Engineer: The target is a DNA-directed RNA polymerase subunit from Zymoseptoria, possibly just one domain: MFFVKNMDREVTIHPSYFNSDAEKIVLDRLRADIEGTIEGTLMVIRIVDVEDISEPKLQPGTGMAVYHLHYRAIVWRPFRGEVVDGLVSSVVNNGFFVDVGALSVFVSKAMIPSTLKYTMEGSTPAFTDNQDQSVERGTQVRLRIKGIRGEMGSMYAIGSIREDYLGPLLQ

The starting nanobody, numbered sequentially along its chain, is: QVQLVESGGGLVQPRGSLRLSCAASGFKHPIKYMSWYRQAPGKEREMVSTIWLGFGITNYSDSVKGRFTISRDNAKNTVYLHMNSLKPEDTAVYYCNAQSPRESPWGQGTQVTVSS

Predicted complex (target, then binder):
Amino acid sequence: MFFVKNMDREVTIHPSYFNSDAEKIVLDRLRADIEGTIEGTLMVIRIVDVEDISEPKLQPGTGMAVYHLHYRAIVWRPFRGEVVDGLVSSVVNNGFFVDVGALSVFVSKAMIPSTLKYTMEGSTPAFTDNQDQSVERGTQVRLRIKGIRGEMGSMYAIGSIREDYLGPLLQ
Amino acid sequence: QVQLVESGGGLVQPRGSLRLSCAASGFKHPIKYMSWYRQAPGKEREMVSTIWLGFGITNYSDSVKGRFTISRDNAKNTVYLHMNSLKPEDTAVYYCNAQSPRESPWGQGTQVTVSS
């Protein structure tokens, strides 16, 4: 589910940037740090706006400037049963990993149709029927999310392509 | 700063065992997976084992499957490589690598020598 959420974050910059461009540098750093990442159970898609930037506070010992920002972002909260498209990032003998933005999804061998067999073709691992379907690094796949877990600010999922409308997508 | 520190390497006799450790610190974003690689003199660096931390899923190269076990301390950003039934062919510098959304650092490496 996509929605707008109020969020906050600290951004640290070197004090040599204390000039008329400091706010731009802080905002650019915020975008670089958080857009396309997972914050708790949410994937941050895009910052909508920044509502407030604090005055800088100098860190003892380092002299770095710490800014506290309040901002709004479009976020995605994945749910069990959702069908999503992603790119295969790794193939191993017991399944494959799919990136759906910043969300990592594992599709176990049990969740792969039995017609797709693990192979090593020219040192490139793949699941293939040796005909017209192949799952390898870079393949776009459609999968159903079967489970979601969060751990230490990270979110990951397990998925399946074991249904008629799921699996590698043709160009 | 982001750091990976390997330890536990050394000299061991064939059929012996070692446990390598890799401690991670300073990551701004959660680590997705950690891997052990090795490089013998005159050879390319090769993957040994990977653990996907959230999933607990592991993968091994064929050359070490059944002899090596990768594991994680749930309370720490530390992974271990338990090496059993060591062979002279396992002699290499072992490197730890970690992958997060923004960072993919390598450790300094730890030497493992299996003397015949």
């Amino acid at each position: 589910m996509f929605f707008v959420k109020n969020m906050d974050r600290e951004v640290t910059i070197h004090p040599s940037y204390f000039n008329s461009d400091a706010e731009k540098i802080v905002l650019d750093r915020l975008r670089a740090d958080i857009e396309g990442t997972i914050e708790g159970t949410l994937m941050v898609i895009r910052i909508v706006d920044v509502e407030d930037i604090s005055e800088p506070k100098l860190q003892p010992g380092t002299g770095m400037a710490v800014y506290h920002l309040h901002y709004r972002a479009i976020v995605w909260r994945p749910f069990r049963g959702e069908v999503v498209d992603g790119l295969v990032s790794s193939v191993v003998n017991n399944g494959f990993f799919v990136d759906v933005g910043a969300l990592s999804v594992f599709v176990s061998k049990a969740m792969i149709p039995s017609t797709l067999k693990y192979t090593m073709e020219g040192s490139t691992p793949a699941f293939t029927d040796n005909q017209d379907q192949s799952v390898e690094r870079g393949t776009q796949v459609r999968l159903r999310i079967k489970g979601i877990r969060g751990e230490m600010g990270s979110m990951y999922a397990i998925g399946s392509i074991r249904e008629d409308y799921l699996g590698p997508l043709l160009q | 700063q982001v750091q990976l520190v390997e330890s536990g390497g050394g000299l061991v006799q064939p059929r012996g065992s070692l446990r390598l450790s890799c401690a991670a610190s300073g990551f701004k974003h959660p680590i997705k997976y950690m891997s052990w690689y090795r490089q013998a003199p005159g050879k390319e660096r090769e993957m040994v084992s990977t653990i996907w931390l959230g999933f607990g899923i592991t993968n091994y190269s064929d050359s070490v499957k059944g002899r090596f076990t990768i594991s994680r301390d749930n309370a720490k950003n530390t992974v271990y490589l338990h090496m059993n039934s060591l062979k002279p062919e396992d002699t290499a510098v072992y490197y730890c690598n970690a992958q997060s959304p923004r960072e993919s650092p390598w450790g300094q490496g730890t030497q493992v020598t299996v003397s015949s």

Where does it sit?

Analyst: Its CDR2 lies against the target strands carrying V92, F97, F106 and Y156, while CDR1 and CDR3 reach the region around target T37. These structures and all binding verdicts are computed, not measured.

Engineer: Binder H29 touches target T37 and K32 forms a salt bridge with target D99, both from CDR1; L53 in CDR2 has no stable contact. Before I order H29V, K32E and L53K together, do they hurt predicted binding?

Analyst: Yes, severely, and no reliable pose emerges. Placing glutamate opposite D99 may cause repulsion, though the mutations aren't separated.

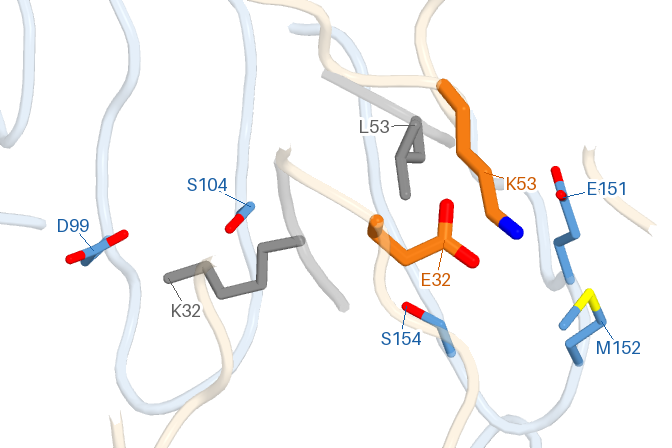
K32E and L53K overlaid near target D99 and E151, with old side chains gray, new ones orange and target residues blue. The close-ups each come from a single predicted structure, whose polar contacts are dashed; the description keeps to bonds found in a majority of the models.

Engineer: Neither L53 nor CDR3's P101 holds a steady contact. Is the L53P, P101V candidate predicted to bind better or worse than the start?

Analyst: Better, making it the running best. V101 rests against target T37 and A102, P53 grazes target E151, and binder W52 gains target S90. Valine plausibly fills a small nonpolar patch, but the credit is shared.

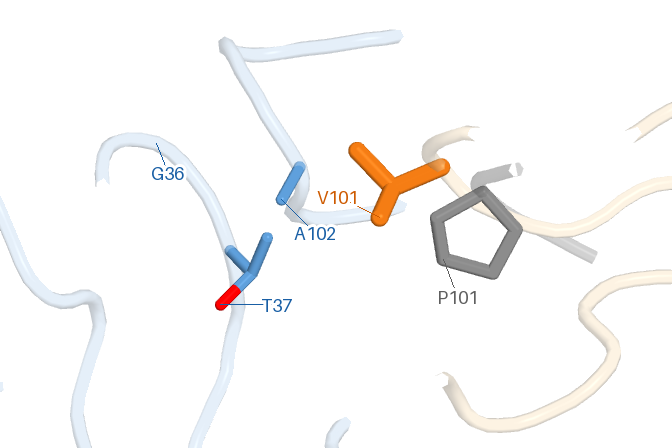
P101V beside target G36, T37 and A102.

Engineer: CDR1's K28 sits near target R29, a like charge; Y33 in CDR1 and E103 in CDR3 lack stable partners. Will K28P, Y33E and E103I strengthen modelled binding?

Analyst: Yes, and all three carry forward. P28 and I103 make no lasting contact, while E33 brushes target S90. Binder K32 gains target A102, and V101 loses target T37. Relieving charge repulsion is one possible explanation.

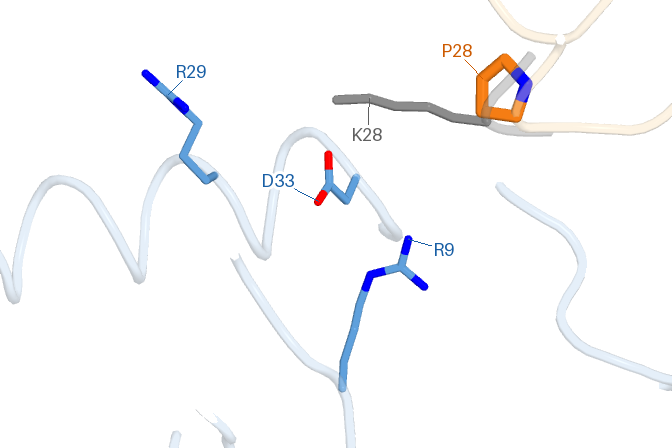
K28P with target R9, R29 and D33.

Engineer: I57 in CDR2 leans on target F97 and F106. Might I57F be expected to bind more poorly?

Analyst: Yes, poorer binding is expected. Phenylalanine meets the same partners, so contacts alone don't explain it; the branched isoleucine may simply fit better.

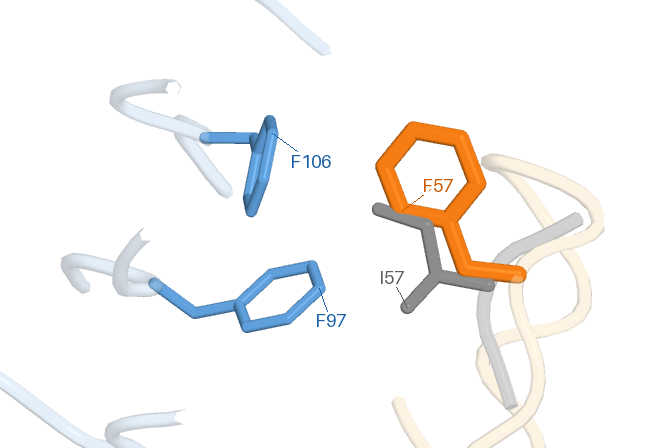
I57F beside target F97 and F106.

Engineer: CDR1's P30 rests on target S154. Before I order P30T, does it hurt predicted binding?

Analyst: No, it's essentially neutral, and the running best stays. Threonine keeps that contact, suggesting the ring is dispensable.

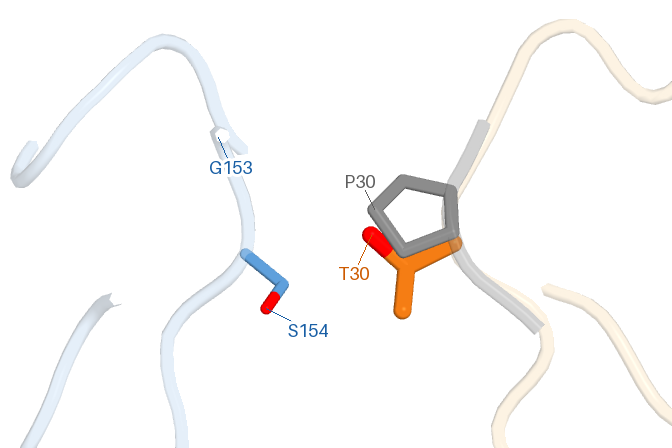
P30T near target G153 and S154.

Engineer: Binder E33 grazes target S90, and CDR2's F55 nestles among target F97, S104, V105, F106 and Y156. Is E33D with F55M predicted to be better or worse?

Analyst: Much worse. M55 loses target S104 and V105, and binder D33 has no steady partner, although H29 gains a hydrogen bond to the backbone of target D33. Methionine may fill the pocket less well, but neither mutation is isolated.

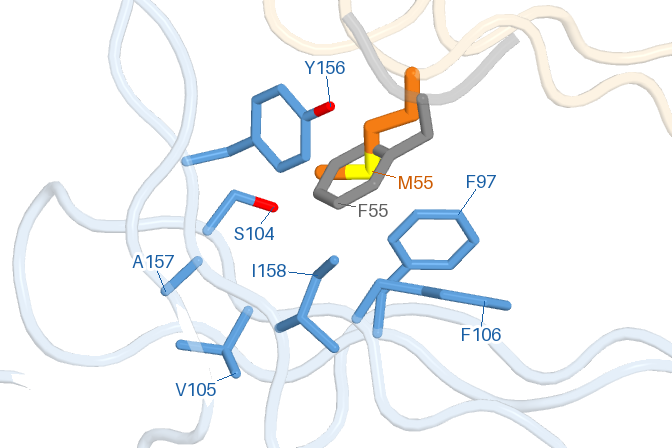
F55M among target F97, S104, V105, F106 and Y156.

Engineer: S100 in CDR3 has no stable contact. Will S100D let the binder engage more strongly in the model?

Analyst: Yes, and it joins the running best. Binder V101 regains target T37 and K32 loses target A102. D100 has no steady partner either, so the effect may be indirect, through loop shape.

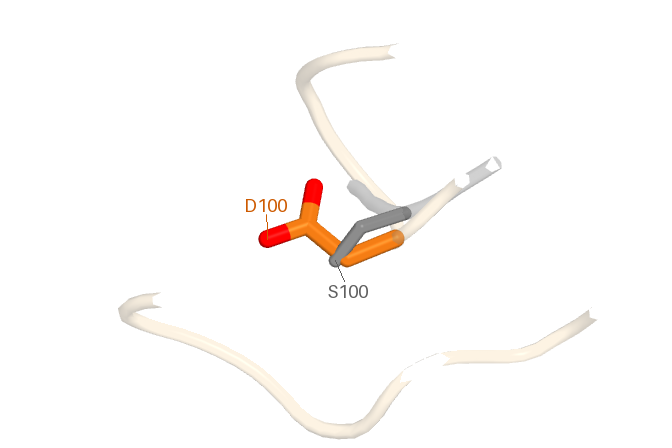
S100D, with no target residue close enough to draw.

Engineer: In CDR2, G54 hydrogen-bonds through its backbone to target Y156, F55 occupies its pocket, and N59 touches target V92. Might G54D, F55M and N59I be expected to weaken binding?

Analyst: Yes, greatly, and the pose changes. D54 has no steady contact, I59 meets target F2, and M55 moves to target G36, I45 and G101, forming a backbone hydrogen bond with the last. Altering several CDR2 contacts together probably undermines the original fit.

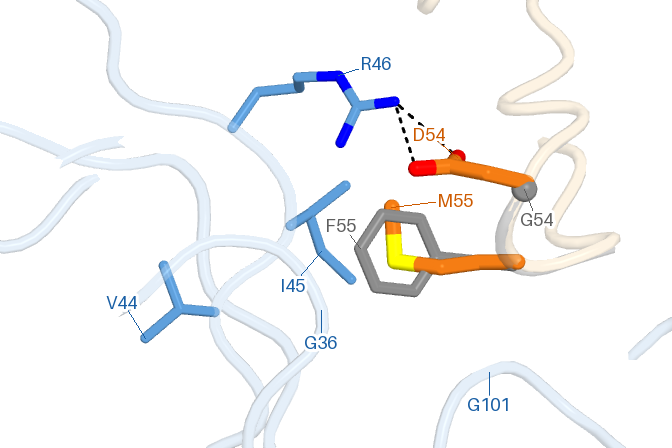
An overlay of F55M and G54D with target G36, I45 and G101.

Engineer: Before I order H29Y, G54D and F55I, at the contacts with target T37, Y156 and the F97 pocket, do they hurt predicted binding?

Analyst: Yes, binding suffers, again in a different pose. Y29 and D54 lack stable partners, and I55 lands on target G36 and I45. Losing the ring at 55 may contribute.

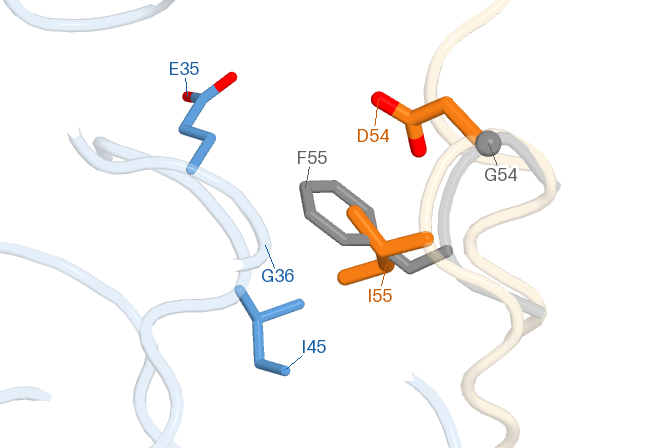
An overlay of F55I and G54D with target E35, G36 and I45.

Engineer: Is F55N alone, in that same pocket, predicted to bind better or worse?

Analyst: Far worse. Asparagine retains only target Y156. A small polar side chain probably cannot replace a ring packed among aromatics.

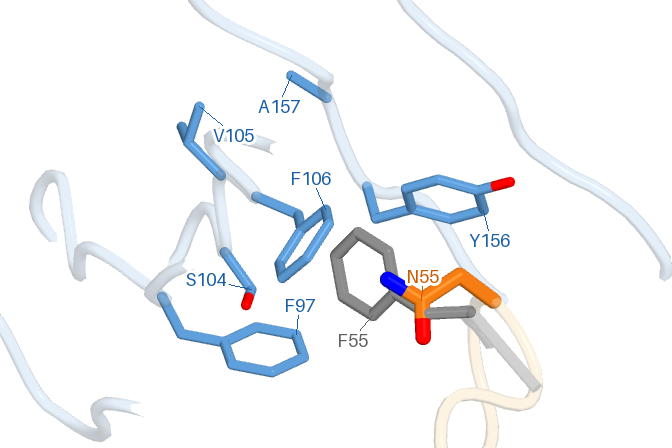
F55N with target F97, F106 and Y156.

Engineer: Binder P30 touches target S154, K32 pairs with target D99, and I57 meets target F97 and F106. Will P30G, K32Q and I57A strengthen modelled binding?

Analyst: No, it weakens sharply, with no dependable pose. Lost charge pairing, reduced packing and a looser loop could each contribute.

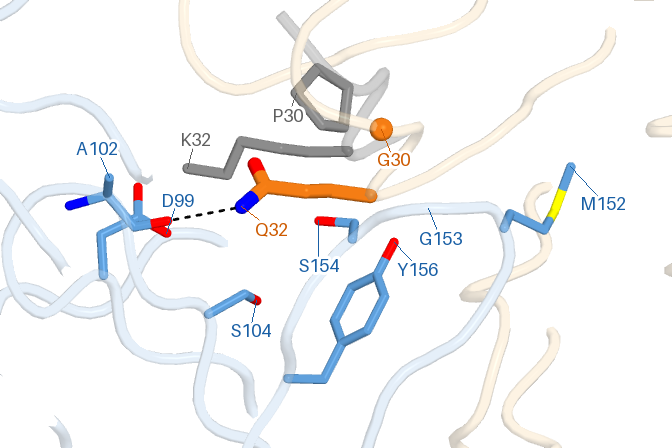
K32Q and P30G near target D99 and S154.

Engineer: CDR3's R102 hydrogen-bonds to the backbone of target A32 and E35. Might R102K be expected to bind more poorly?

Analyst: No, binding should be similar, so arginine stays. Lysine keeps both bonds and also touches target T37. Either long, positive donor seems to suit those backbone carbonyls.

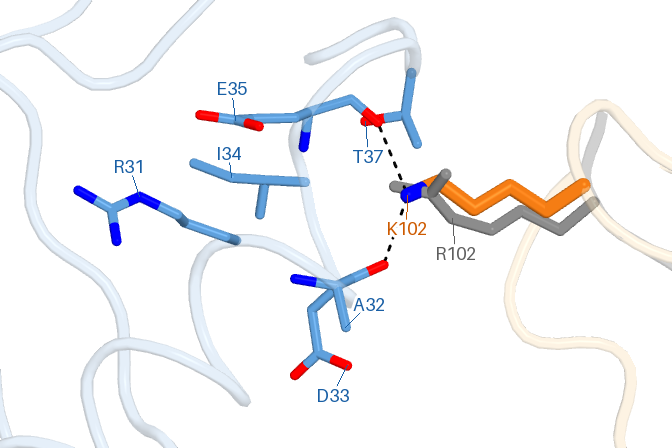
R102K beside target A32, E35 and T37.

Engineer: Binder P30 contacts target S154, and G54 bonds to target Y156. Before I order P30H with G54I, do they hurt predicted binding?

Analyst: No, the pair is about neutral and isn't kept. H30 touches target G153 and hydrogen-bonds to its backbone, while I54 trades glycine's bond for packing against Y156. The new contacts may offset those lost.

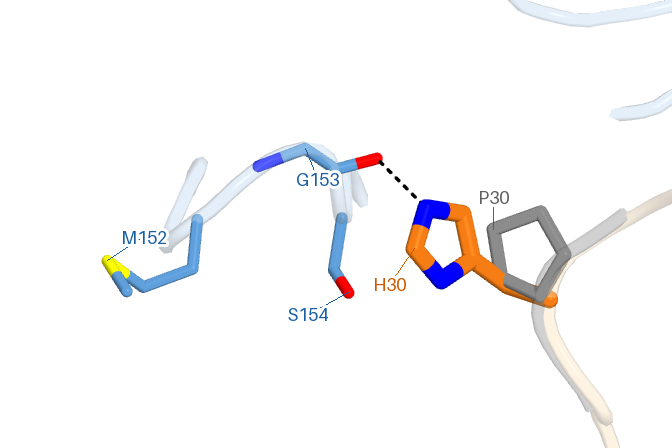
P30H near target M152, G153 and S154.

Engineer: Binder K32 pairs with target D99, N59 touches target V92, and R102 bonds to the target backbone. Is the K32Y, N59D, R102S candidate predicted to be better or worse?

Analyst: Much worse, in another pose. Y32 hydrogen-bonds to target N94, D59 touches target M111 and forms salt bridges with target K146 and R162, and S102 has no steady partner. These contacts apparently cannot replace the original set.

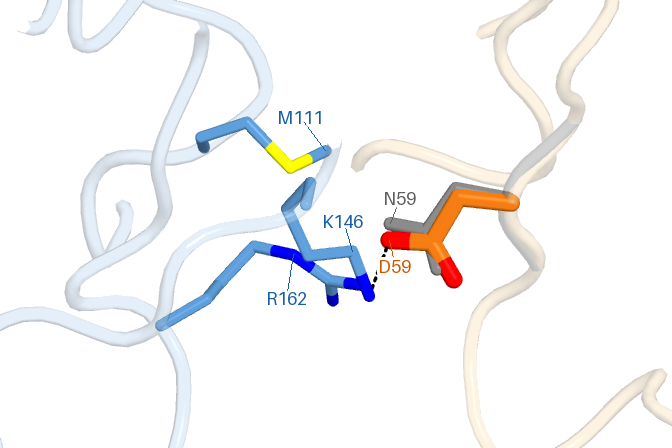
An overlay of N59D with target M111, K146 and R162.

Engineer: Binder P28 holds no stable contact. Will P28T increase predicted engagement?

Analyst: No, it's about as strong, so proline remains. Threonine also finds no partner, suggesting that proline itself is not special here.

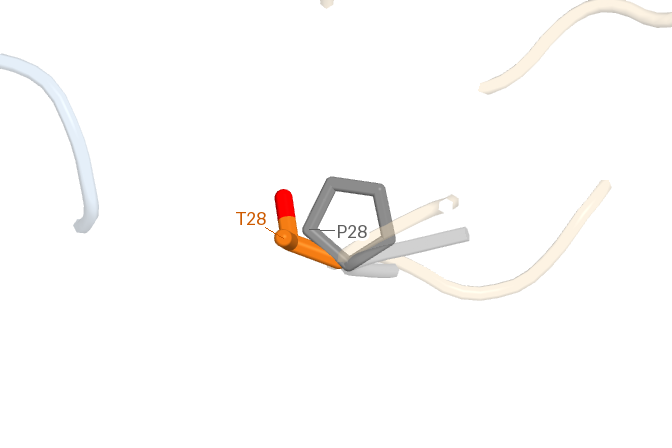
P28T, with no target residue near enough to show.

Engineer: Back at F55, among target F97, S104, V105, F106 and Y156, might F55L be expected to bind more poorly?

Analyst: Yes, far more poorly. Leucine touches only target R149 and Y156, and binder G54 loses its hydrogen bond, though P30 gains target G153. Hydrophobicity alone appears insufficient; the flat ring probably matters.

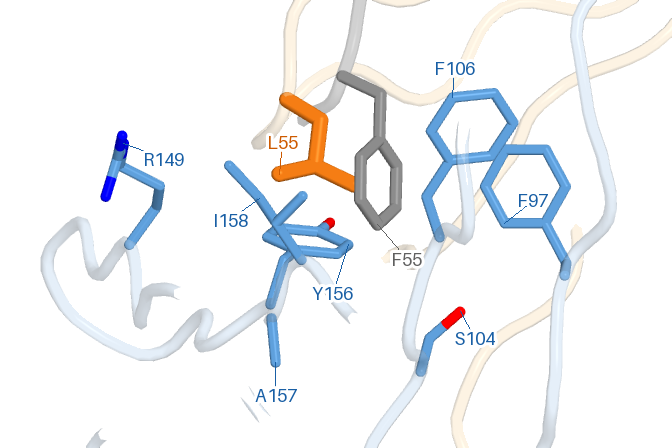
F55L with target F97, F106, R149 and Y156.

Engineer: Before I order G54S, F55Y and R102P, at the Y156 bond, the pocket and the bonds to target A32 and E35, do they hurt predicted binding?

Analyst: Yes, heavily, leaving no credible pose. Proline cannot donate arginine's hydrogen bonds, and tyrosine's hydroxyl might crowd the pocket, but the blame can't be divided.

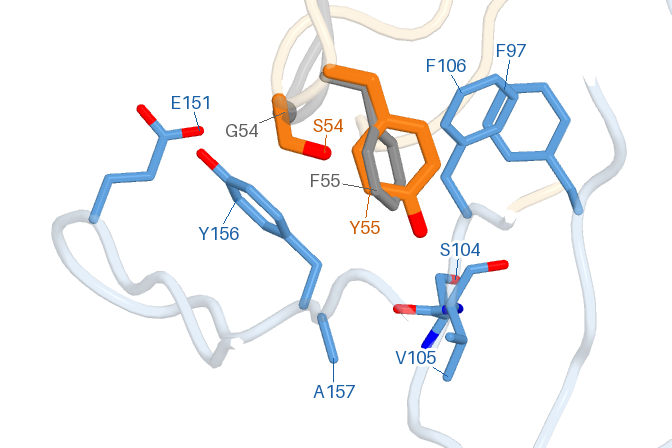
F55Y and G54S overlaid near target F97, F106 and Y156.

Engineer: Which design comes out best overall?

Analyst: The one carrying K28P, Y33E, L53P, S100D, P101V and E103I. It is predicted to bind far better than the start, with a confidently modelled interface: QVQLVESGGGLVQPRGSLRLSCAASGFPHPIKEMSWYRQAPGKEREMVSTIWPGFGITNYSDSVKGRFTISRDNAKNTVYLHMNSLKPEDTAVYYCNAQDVRISPWGQGTQVTVSS

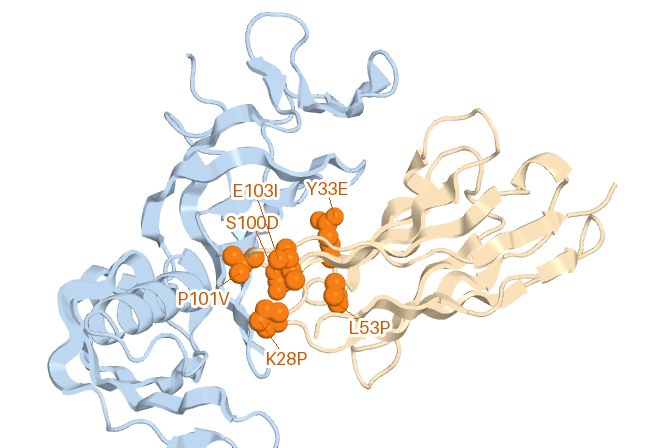
The final complex, with the target pale blue, the binder pale orange and side chains differing from the start as orange spheres.

Engineer: What does this target want from a binder?

Analyst: The predictions most clearly favor phenylalanine at binder 55, in the pocket formed around target F97, F106 and Y156, with isoleucine at 57 beside it. Binder W52 and N59 cover target V92, and H29 rests on target T37. With less certainty, they favor lysine at 32 facing target D99 and valine at 101 against target T37 and A102. Position 102 suits arginine or lysine, and aspartate helps at 100 without a steady contact. Positions 28 and 30 tolerate some change, as does 54 in one pairing. They argue against asparagine or leucine at 55, phenylalanine at 57 and, tentatively, a positive charge at 28 near target R29.